A binder at this site on TsaE, a tRNA threonylcarbamoyladenosine biosynthesis protein from Bacteroidota, has to satisfy two kinds of chemistry at once. Tyrosine rings and aliphatic side chains offer nonpolar surface to bury, but they lie among carboxylates and amides that need hydrogen-bond partners once water is displaced. The binder here is a nanobody (VHH), with residues numbered sequentially along each chain and not by an antibody convention. All structures and outcomes come from computational prediction, and none from experiment.

Target sequence: MITIELQTIAAIEDVARQIISATKGKNIICFYGTMGAGKTTLIRAICKVLGVADVVTSPTFALVNEYTSANGTPIYHFDFYRIKRINEVYDFGYEEYFYNPDALCLVEWPELIEQILPIDGVTNIHINVNTDGSRTLQISA

Starting nanobody: EVQLVESGGGLVQTGDSLRLSCAASGSDISLREVAWFRQAPGKQRELVARVIPGDYTDYADFAKVRFTISRDTAKQTVYLQMSSLRPEDTAVYYCAVAHGGEAYWGQGTQVTVSS

Predicted structure:
């Protein structure tokens, strides 16, 4: 388990680099935290460090937004907040994303789909909001 | 509590077949990824085969032709049918299930393939 402190938003790119290094060789990163904890902001920073040119936003109609890194790596940003039934995930064909070892999946609200998470290749990041507004990130695989 | 118990390992000769079984309790294997991994002495644990929800299967390259994963959801049992066994298949074979965001592992069953 790795613990990273994010004191201010100004340090977010350095934190994103640490996450990328700590998750090397794993194709799925799951972000746990309350609404407003900074999951999407952190995902945006990770994508920026990986050289994604597009504006990164949480998915609206689809469960996933697709991007490409500077190196050509597919990056899939999932947000499961609005799913009502796990069958939506099966019907979507999630396995083509989660079981693709050449891609990176960045997952918000993974607790709603834990039953379909792979046995391996998953890194969990818990974002805890401190009373002073800083964040503590706990990284485990 | 999720528990997995492997059985069916043993000492066999090159070319033999073996069927490994994994009895699962505390988790409904029809709803989850279940897999077989193996670990030879001094090596890292490696995937052999998995089955995911919707009955899609995925095999390591060395296993694609010779091994078959299956499950019996009524018995909550996962199987690995191994054929044309080779000395390099000698390893401890582990059953695993993804449950509640965690991986659960059995204690393993030894397979030893002699020349």
């Amino acid at each position: 388990m790795i613990t990273i402190e994010l004191q201010t938003i100004a340090a977010i790119e350095d934190v994103a680099r640490q996450i990328i290094s700590a998750t090397k060789g794993k194709n799925i990163i799951c972000f746990y935290g309350t609404m407003g904890a900074g999951k999407t902001t952190l995902i945006r920073a990770i994508c920026k460090v990986l050289g994604v040119a597009d504006v990164v936003t949480s998915p609206t109609f689809a469960l996933v937004n697709e991007y490409t890194s500077a190196n050509g790596t597919p990056i899939y940003h999932f947000d499961f907040y609005r799913i009502k039934r796990i069958n939506e995930v099966y019907d979507f064909g999630y396995e083509e994303y989660f079981y693709n070892p050449d891609a990176l999946c960045l997952v918000e609200w993974p607790e709603l789909i834990e039953q379909i998470l792979p046995i391996d290749g998953v890194t969990n990041i818990h974002i805890n909001v401190n009373t002073d507004g800083s964040r503590t990130l706990q990284i485990s695989a | 509590e999720v528990q997995l118990v492997e059985s069916g390992g043993g000492l066999v000769q090159t070319g033999d077949s073996l069927r490994l079984s994994c009895a699962a309790s505390g988790s409904d294997i029809s709803l989850r990824e279940v897999a077989w991994f193996r670990q030879a002495p001094g090596k890292q644990r490696e995937l052999v085969a998995r089955v995911i929800p919707g009955d899609y299967t995925d095999y390591a390259d060395f296993a694609k032709v010779r091994f078959t994963i299956s499950r019996d959801t009524a018995k909550q049992t996962v199987y690995l049918q191994m054929s044309s066994l080779r000395p390099e298949d000698t390893a401890v074979y582990y059953c695993a299930v993804a449950h509640g965001g965690e991986a659960y592992w059995g204690q393993g069953t030894q397979v030893t393939v002699s020349s």

The starting design is the initial running best, and its position on the target cannot be predicted with confidence. Each candidate is made from the running best and compared with it.

The first candidate carries A96V, at the base of the binder's CDR3, where Ala96 has no contacts that can yet be assigned. The edit is predicted to destabilize the complex and is dropped. The binding mode remains uncertain with valine, so contacts cannot explain the loss.

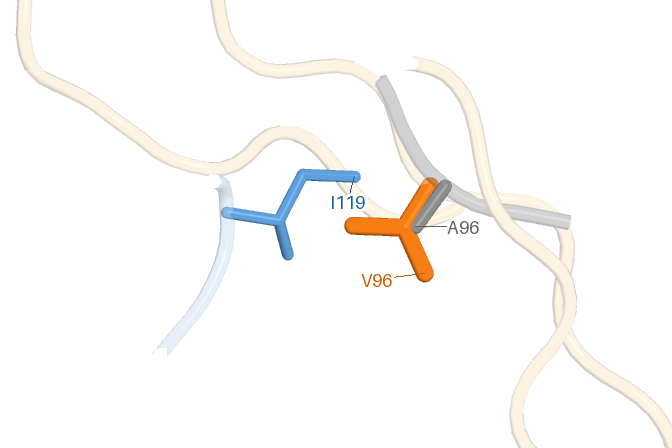
A96V near target Ile119, with the old side chain in gray, the new one in orange and target residues in blue. Each close-up shows one of several predicted models, with close polar atoms joined by dashes; the description keeps to bonds found in a majority of the models.

Y56H replaces a CDR2 tyrosine, likewise without a known partner, with a smaller and more polar ring. Predicted stability is essentially unchanged. The nanobody still has no reliable placement, and the starting design remains the running best.

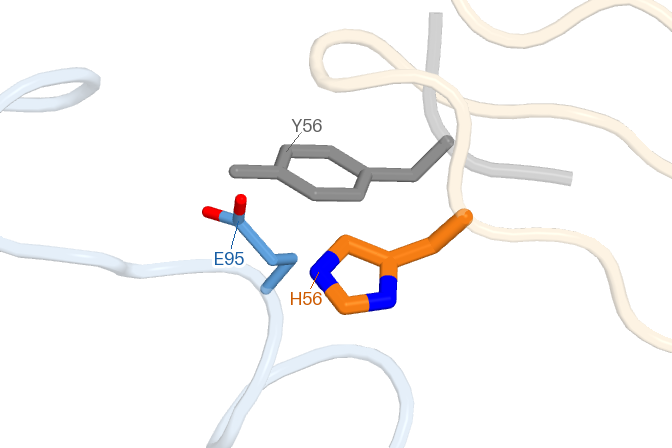
Y56H, shown with target Glu95.

A103G removes a methyl group late in CDR3, where Ala103 has no assignable contacts. This is predicted to stabilize the complex greatly, and the candidate becomes the running best. A defined binding mode now emerges, with Gly103 just grazing target Ile119. So faint a contact is unlikely to account for the gain. Glycine may instead let the loop adopt a better-fitting shape, or leave room for a closer approach.

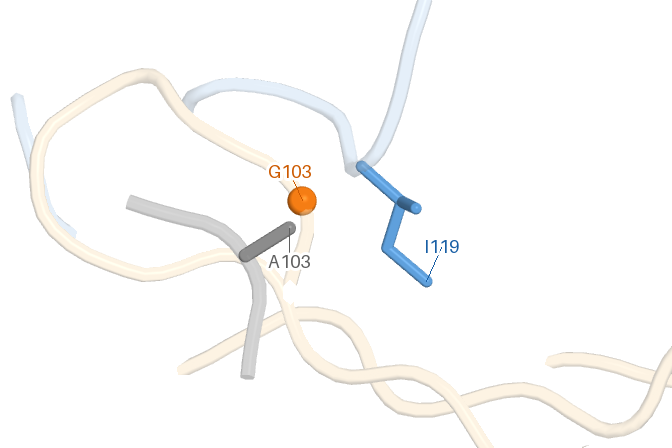
A103G beside target Ile119.

In CDR1, Arg32 lies against target Gln115, and R32H exchanges its long, cationic side chain for a compact ring. A large destabilization is predicted, and the edit is set aside. The variant has no dependable pose, which suggests that histidine cannot stand in for arginine with the rest of this loop unchanged.

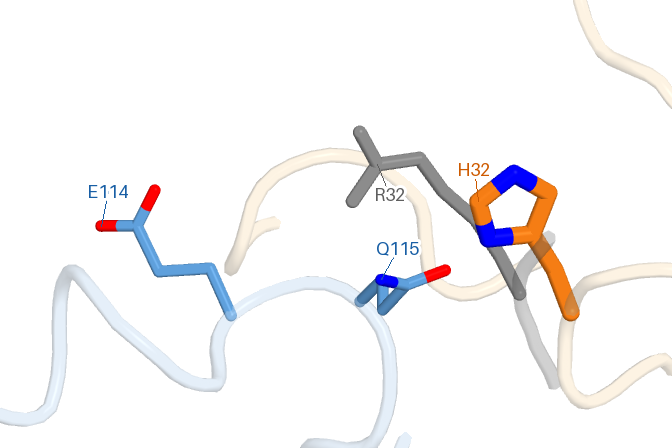
R32H with target Glu114 and Gln115.

S30D+L31T+R32H combines that histidine with edits to the two preceding binder residues. Beforehand, Ser30 has no persistent target contact, Leu31 brushes target Gln115, and Arg32 rests against the same glutamine. Together the edits are predicted to stabilize the complex, and all three are carried forward. The contacts look much the same: Asp30 has no regular partner, Thr31 brushes Gln115, and His32 lies against it. Since histidine alone fares badly, one or both neighboring edits appear to make it acceptable, perhaps by changing the loop's shape or charge. Their separate contributions are unknown.

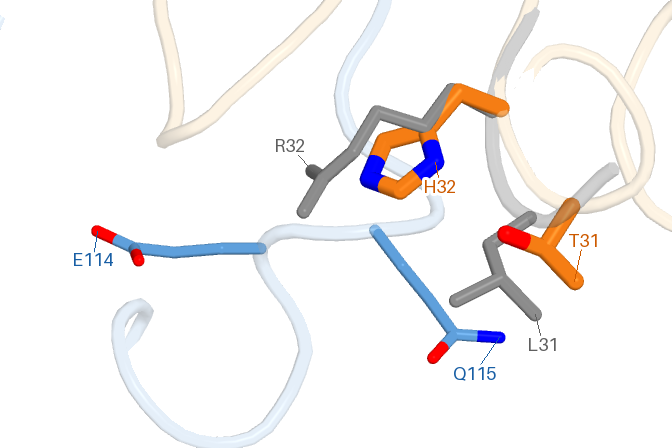
R32H and L31T near target Glu114 and Gln115.

G101L adds a branched hydrophobic side chain in CDR3, where the backbone of Gly101 hydrogen-bonds to target Asn124. The complex is predicted to be strongly destabilized, so glycine stays. With leucine the binding mode becomes uncertain. A side chain here may crowd the target and keep the backbone from reaching its partner.

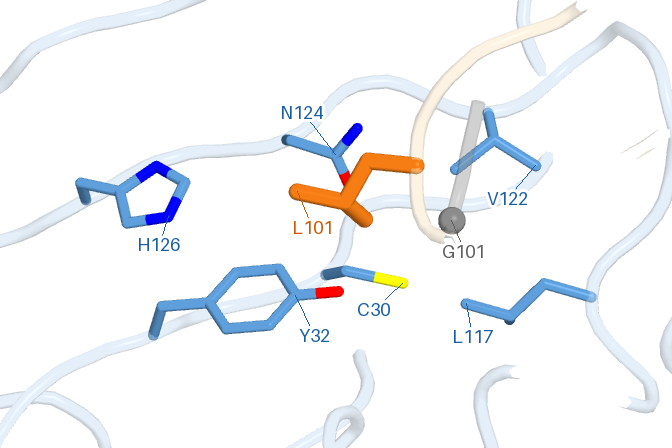
G101L laid onto the earlier design's pose, with target residues including Tyr32, Leu117, Val122 and Asn124.

G101A puts only a methyl group on that glycine, whose backbone bond to target Asn124 is present in the running best. It too is predicted to destabilize the complex severely and is not kept. Again no trustworthy pose remains. When even alanine is too much, the likely explanation is either a very close approach to the target or backbone angles that only glycine adopts easily.

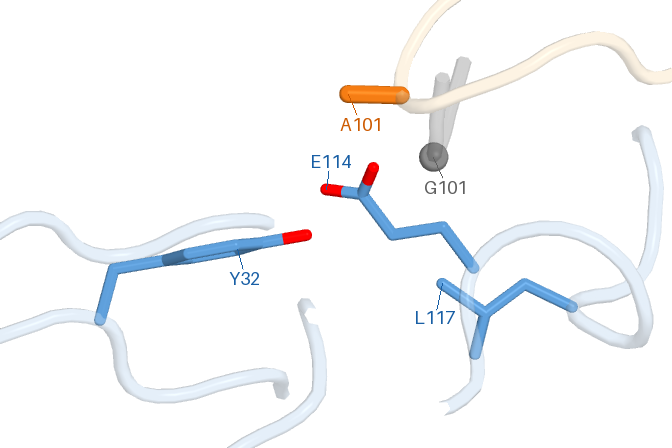
G101A with target Tyr32, Glu114 and Leu117.

Binder Ala96 now nestles against target Ile119, and A96T gives it a β-branched side chain with a hydroxyl. The prediction is a much less stable complex, and alanine is retained. The threonine variant cannot be placed reliably. Burying a hydroxyl against isoleucine could be costly, but nonpolar valine also loses ground in the starting design, so bulk or branching is the more consistent explanation.

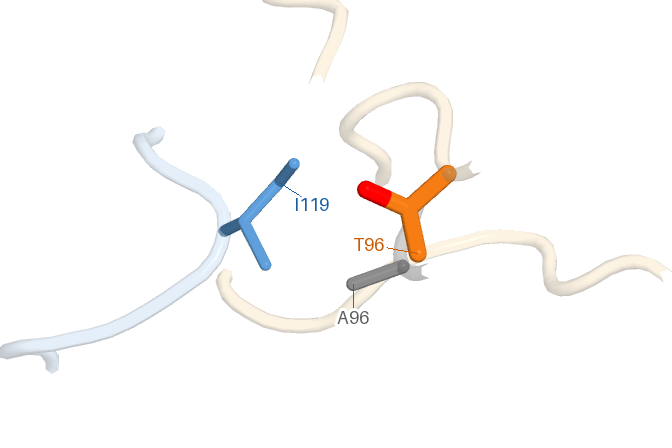
A96T next to target Ile119.

R50D reverses the charge at the start of CDR2, where Arg50 lies against target Tyr99. This is predicted to destabilize the complex sharply, and the running best stands. The binding mode is no longer defined. Aspartate probably lacks the reach to cover the ring, and it brings negative charge toward a site that already has acidic residues.

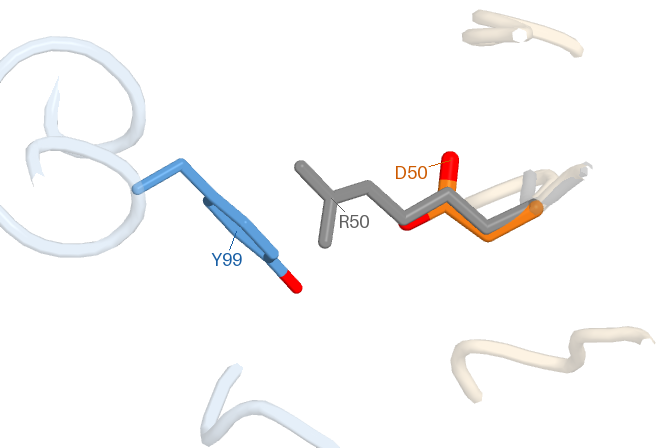
R50D laid onto the earlier design's pose, with target Tyr99.

Glu33, in the binder's CDR1, hydrogen-bonds to target Tyr99 and to the backbone of Ile119 while also packing against both residues. E33M substitutes a nonpolar side chain of similar length. A large loss of stability is predicted, and the edit is discarded. No convincing pose survives. Methionine could plausibly supply the packing but is a poor hydrogen-bond partner, so the carboxylate appears to be what matters.

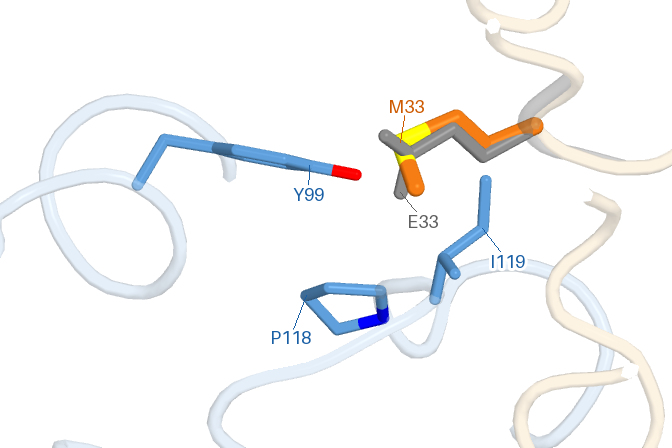
E33M laid onto the earlier design's pose, with target Tyr99, Pro118 and Ile119.

V97I lengthens a CDR3 side chain that makes only glancing contact with target Ile119. The candidate is predicted to destabilize the complex, and valine stays. The pose holds, and Ile97 touches Ile119 just as lightly. The extra carbon gains no evident packing, and the contacts do not reveal why it carries a cost.

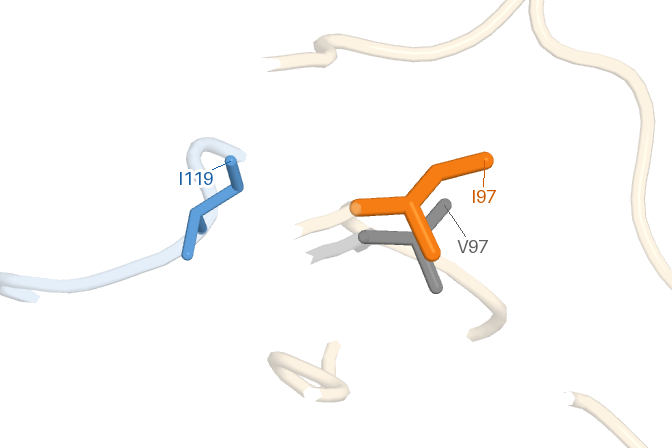
V97I near target Ile119.

R50F offers target Tyr99 an aromatic neighbor in place of the binder arginine that lies against it. The complex is predicted to be far less stable, so Arg50 is kept. The phenylalanine variant has no reliable placement. Taken with the aspartate result, this suggests that the position depends on arginine's positive charge, its flexible reach, or both, and that hydrophobic surface alone is no substitute.

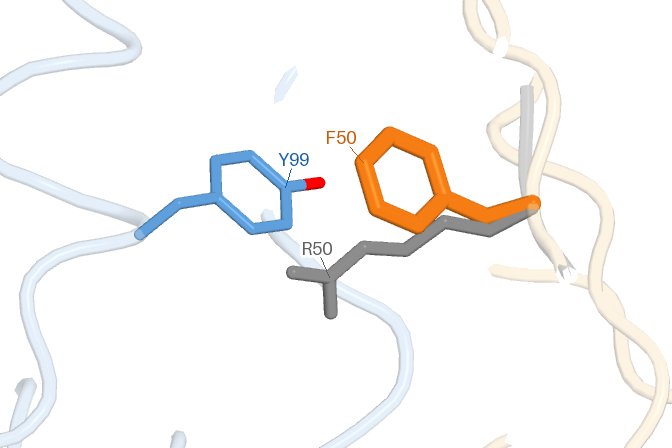
R50F laid onto the earlier design's pose, with target Tyr99.

E33G+I52M+A96L alters all three CDRs. In the running best, Glu33 hydrogen-bonds to target Tyr99 and the Ile119 backbone, Ile52 packs against Tyr99, and Ala96 meets Ile119. The combination is predicted to destabilize the complex heavily, and none of it is adopted. The pose becomes uncertain. Losing the carboxylate and enlarging position 96 both resemble earlier unfavorable edits, but the damage cannot be apportioned, and the effect of I52M alone is unknown.

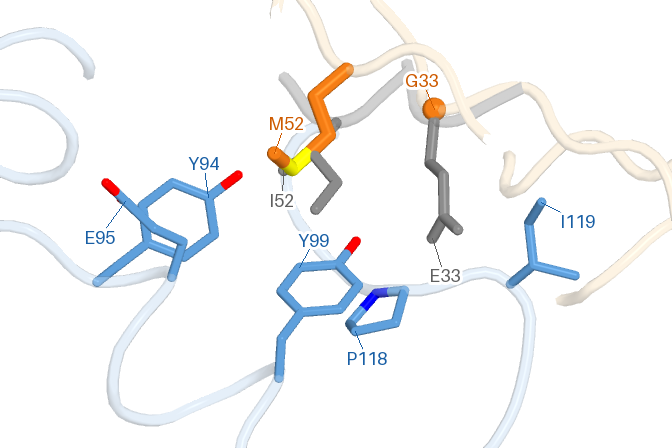
E33G and I52M laid onto the earlier design's pose, with target Tyr94, Glu95, Tyr99, Pro118 and Ile119.

D55G removes a CDR2 carboxylate that has no lasting contact with the target. The edit is predicted to stabilize the complex and joins the running best. Gly55 has no regular partner either, and binder Pro53 loses its packing against target Tyr90, so the contacts do not explain the improvement. Glycine may ease the CDR2 turn, or shedding a negative charge may help near an acidic surface.

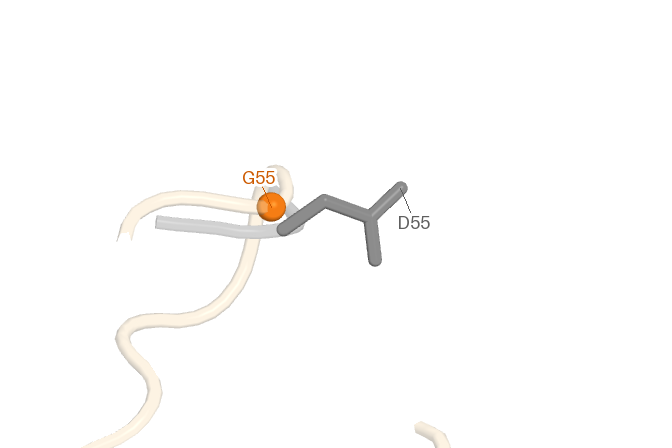
D55G, with no target residue close enough to be drawn.

Y56S trims the adjacent binder tyrosine, which also lacks a consistent target contact, to a small polar side chain. Here the prediction is a more stable complex, and this candidate takes over as the running best. Ser56 forms no persistent contact of its own, but binder His32 now packs against target Glu114. The benefit may be indirect, with removal of the ring letting the nanobody settle differently. The neutral Y56H edit keeps a ring, although its background, with no defined pose, limits the comparison.

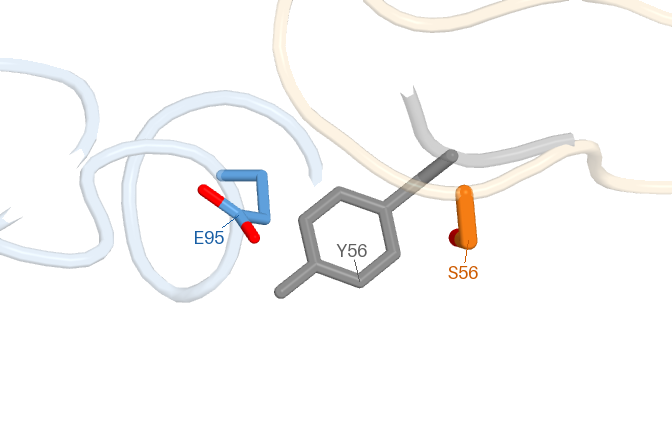
Y56S, shown with target Glu95.

A96Y introduces a large aromatic side chain where the methyl of binder Ala96 meets target Ile119. It is predicted to destabilize the complex greatly and is rejected. The binding mode is again undefined. Like the valine and threonine results, this points to a space with little room for more than a methyl group.

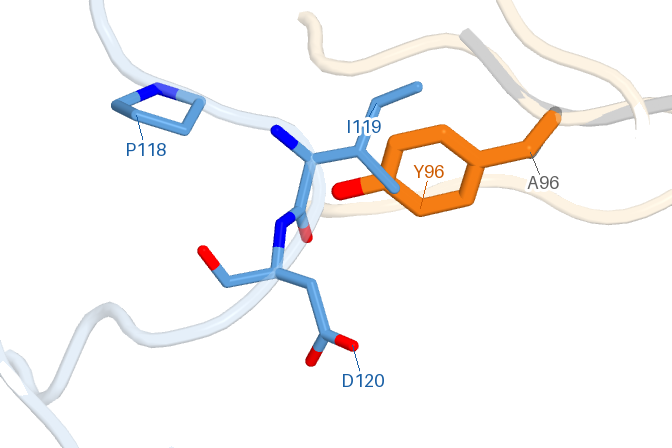
A96Y laid onto the earlier design's pose, with target Pro118, Ile119 and Asp120.

The best design overall carries S30D+L31T+R32H+D55G+Y56S+A103G. It is predicted to form a far more stable complex than the starting nanobody, and its interface is modelled with confidence.

Final nanobody: EVQLVESGGGLVQTGDSLRLSCAASGSDIDTHEVAWFRQAPGKQRELVARVIPGGSTDYADFAKVRFTISRDTAKQTVYLQMSSLRPEDTAVYYCAVAHGGEGYWGQGTQVTVSS

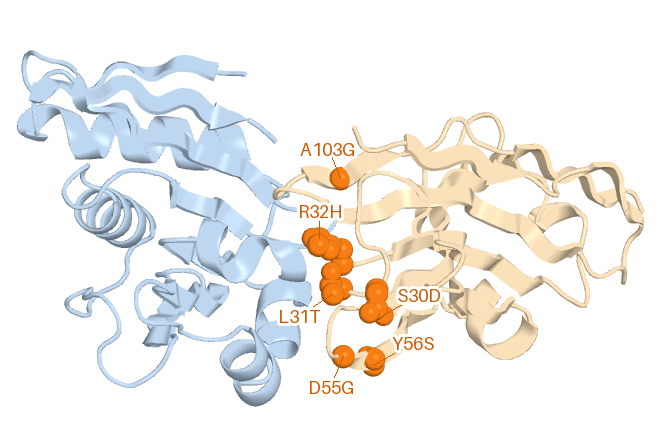
The final complex, with the target in pale blue, the binder in pale orange and side chains that differ from the start as orange spheres.

The predictions favor a binder organized around target Ile119 and Tyr99. Binder Ala96, Ala98 and framework Trp105 pack against Ile119, while Arg50 and Ile52 cover Tyr99. Glu33 links the two patches, hydrogen-bonding to Tyr99 and the Ile119 backbone. Among the residues tried, the preferences are glutamate at binder position 33, arginine at 50, alanine at 96 and valine at 97.

Around this center, the modelled interface relies heavily on the binder's backbone. Pro53 bonds through its main chain to target Tyr94 and packs against Ile116, Gly100 bonds to Glu114, and Gly101 to Asn124. Binder His32 hydrogen-bonds to Glu114 and lies against Gln115, but is favored only in the company of Asp30 and Thr31. Small residues are preferred at the margins, with glycine at 55 and 103 and serine at 56. The predictions argue against adding bulk at 96 or 97, placing a side chain at 101, and trading the charged residues at 33 and 50 for hydrophobic ones.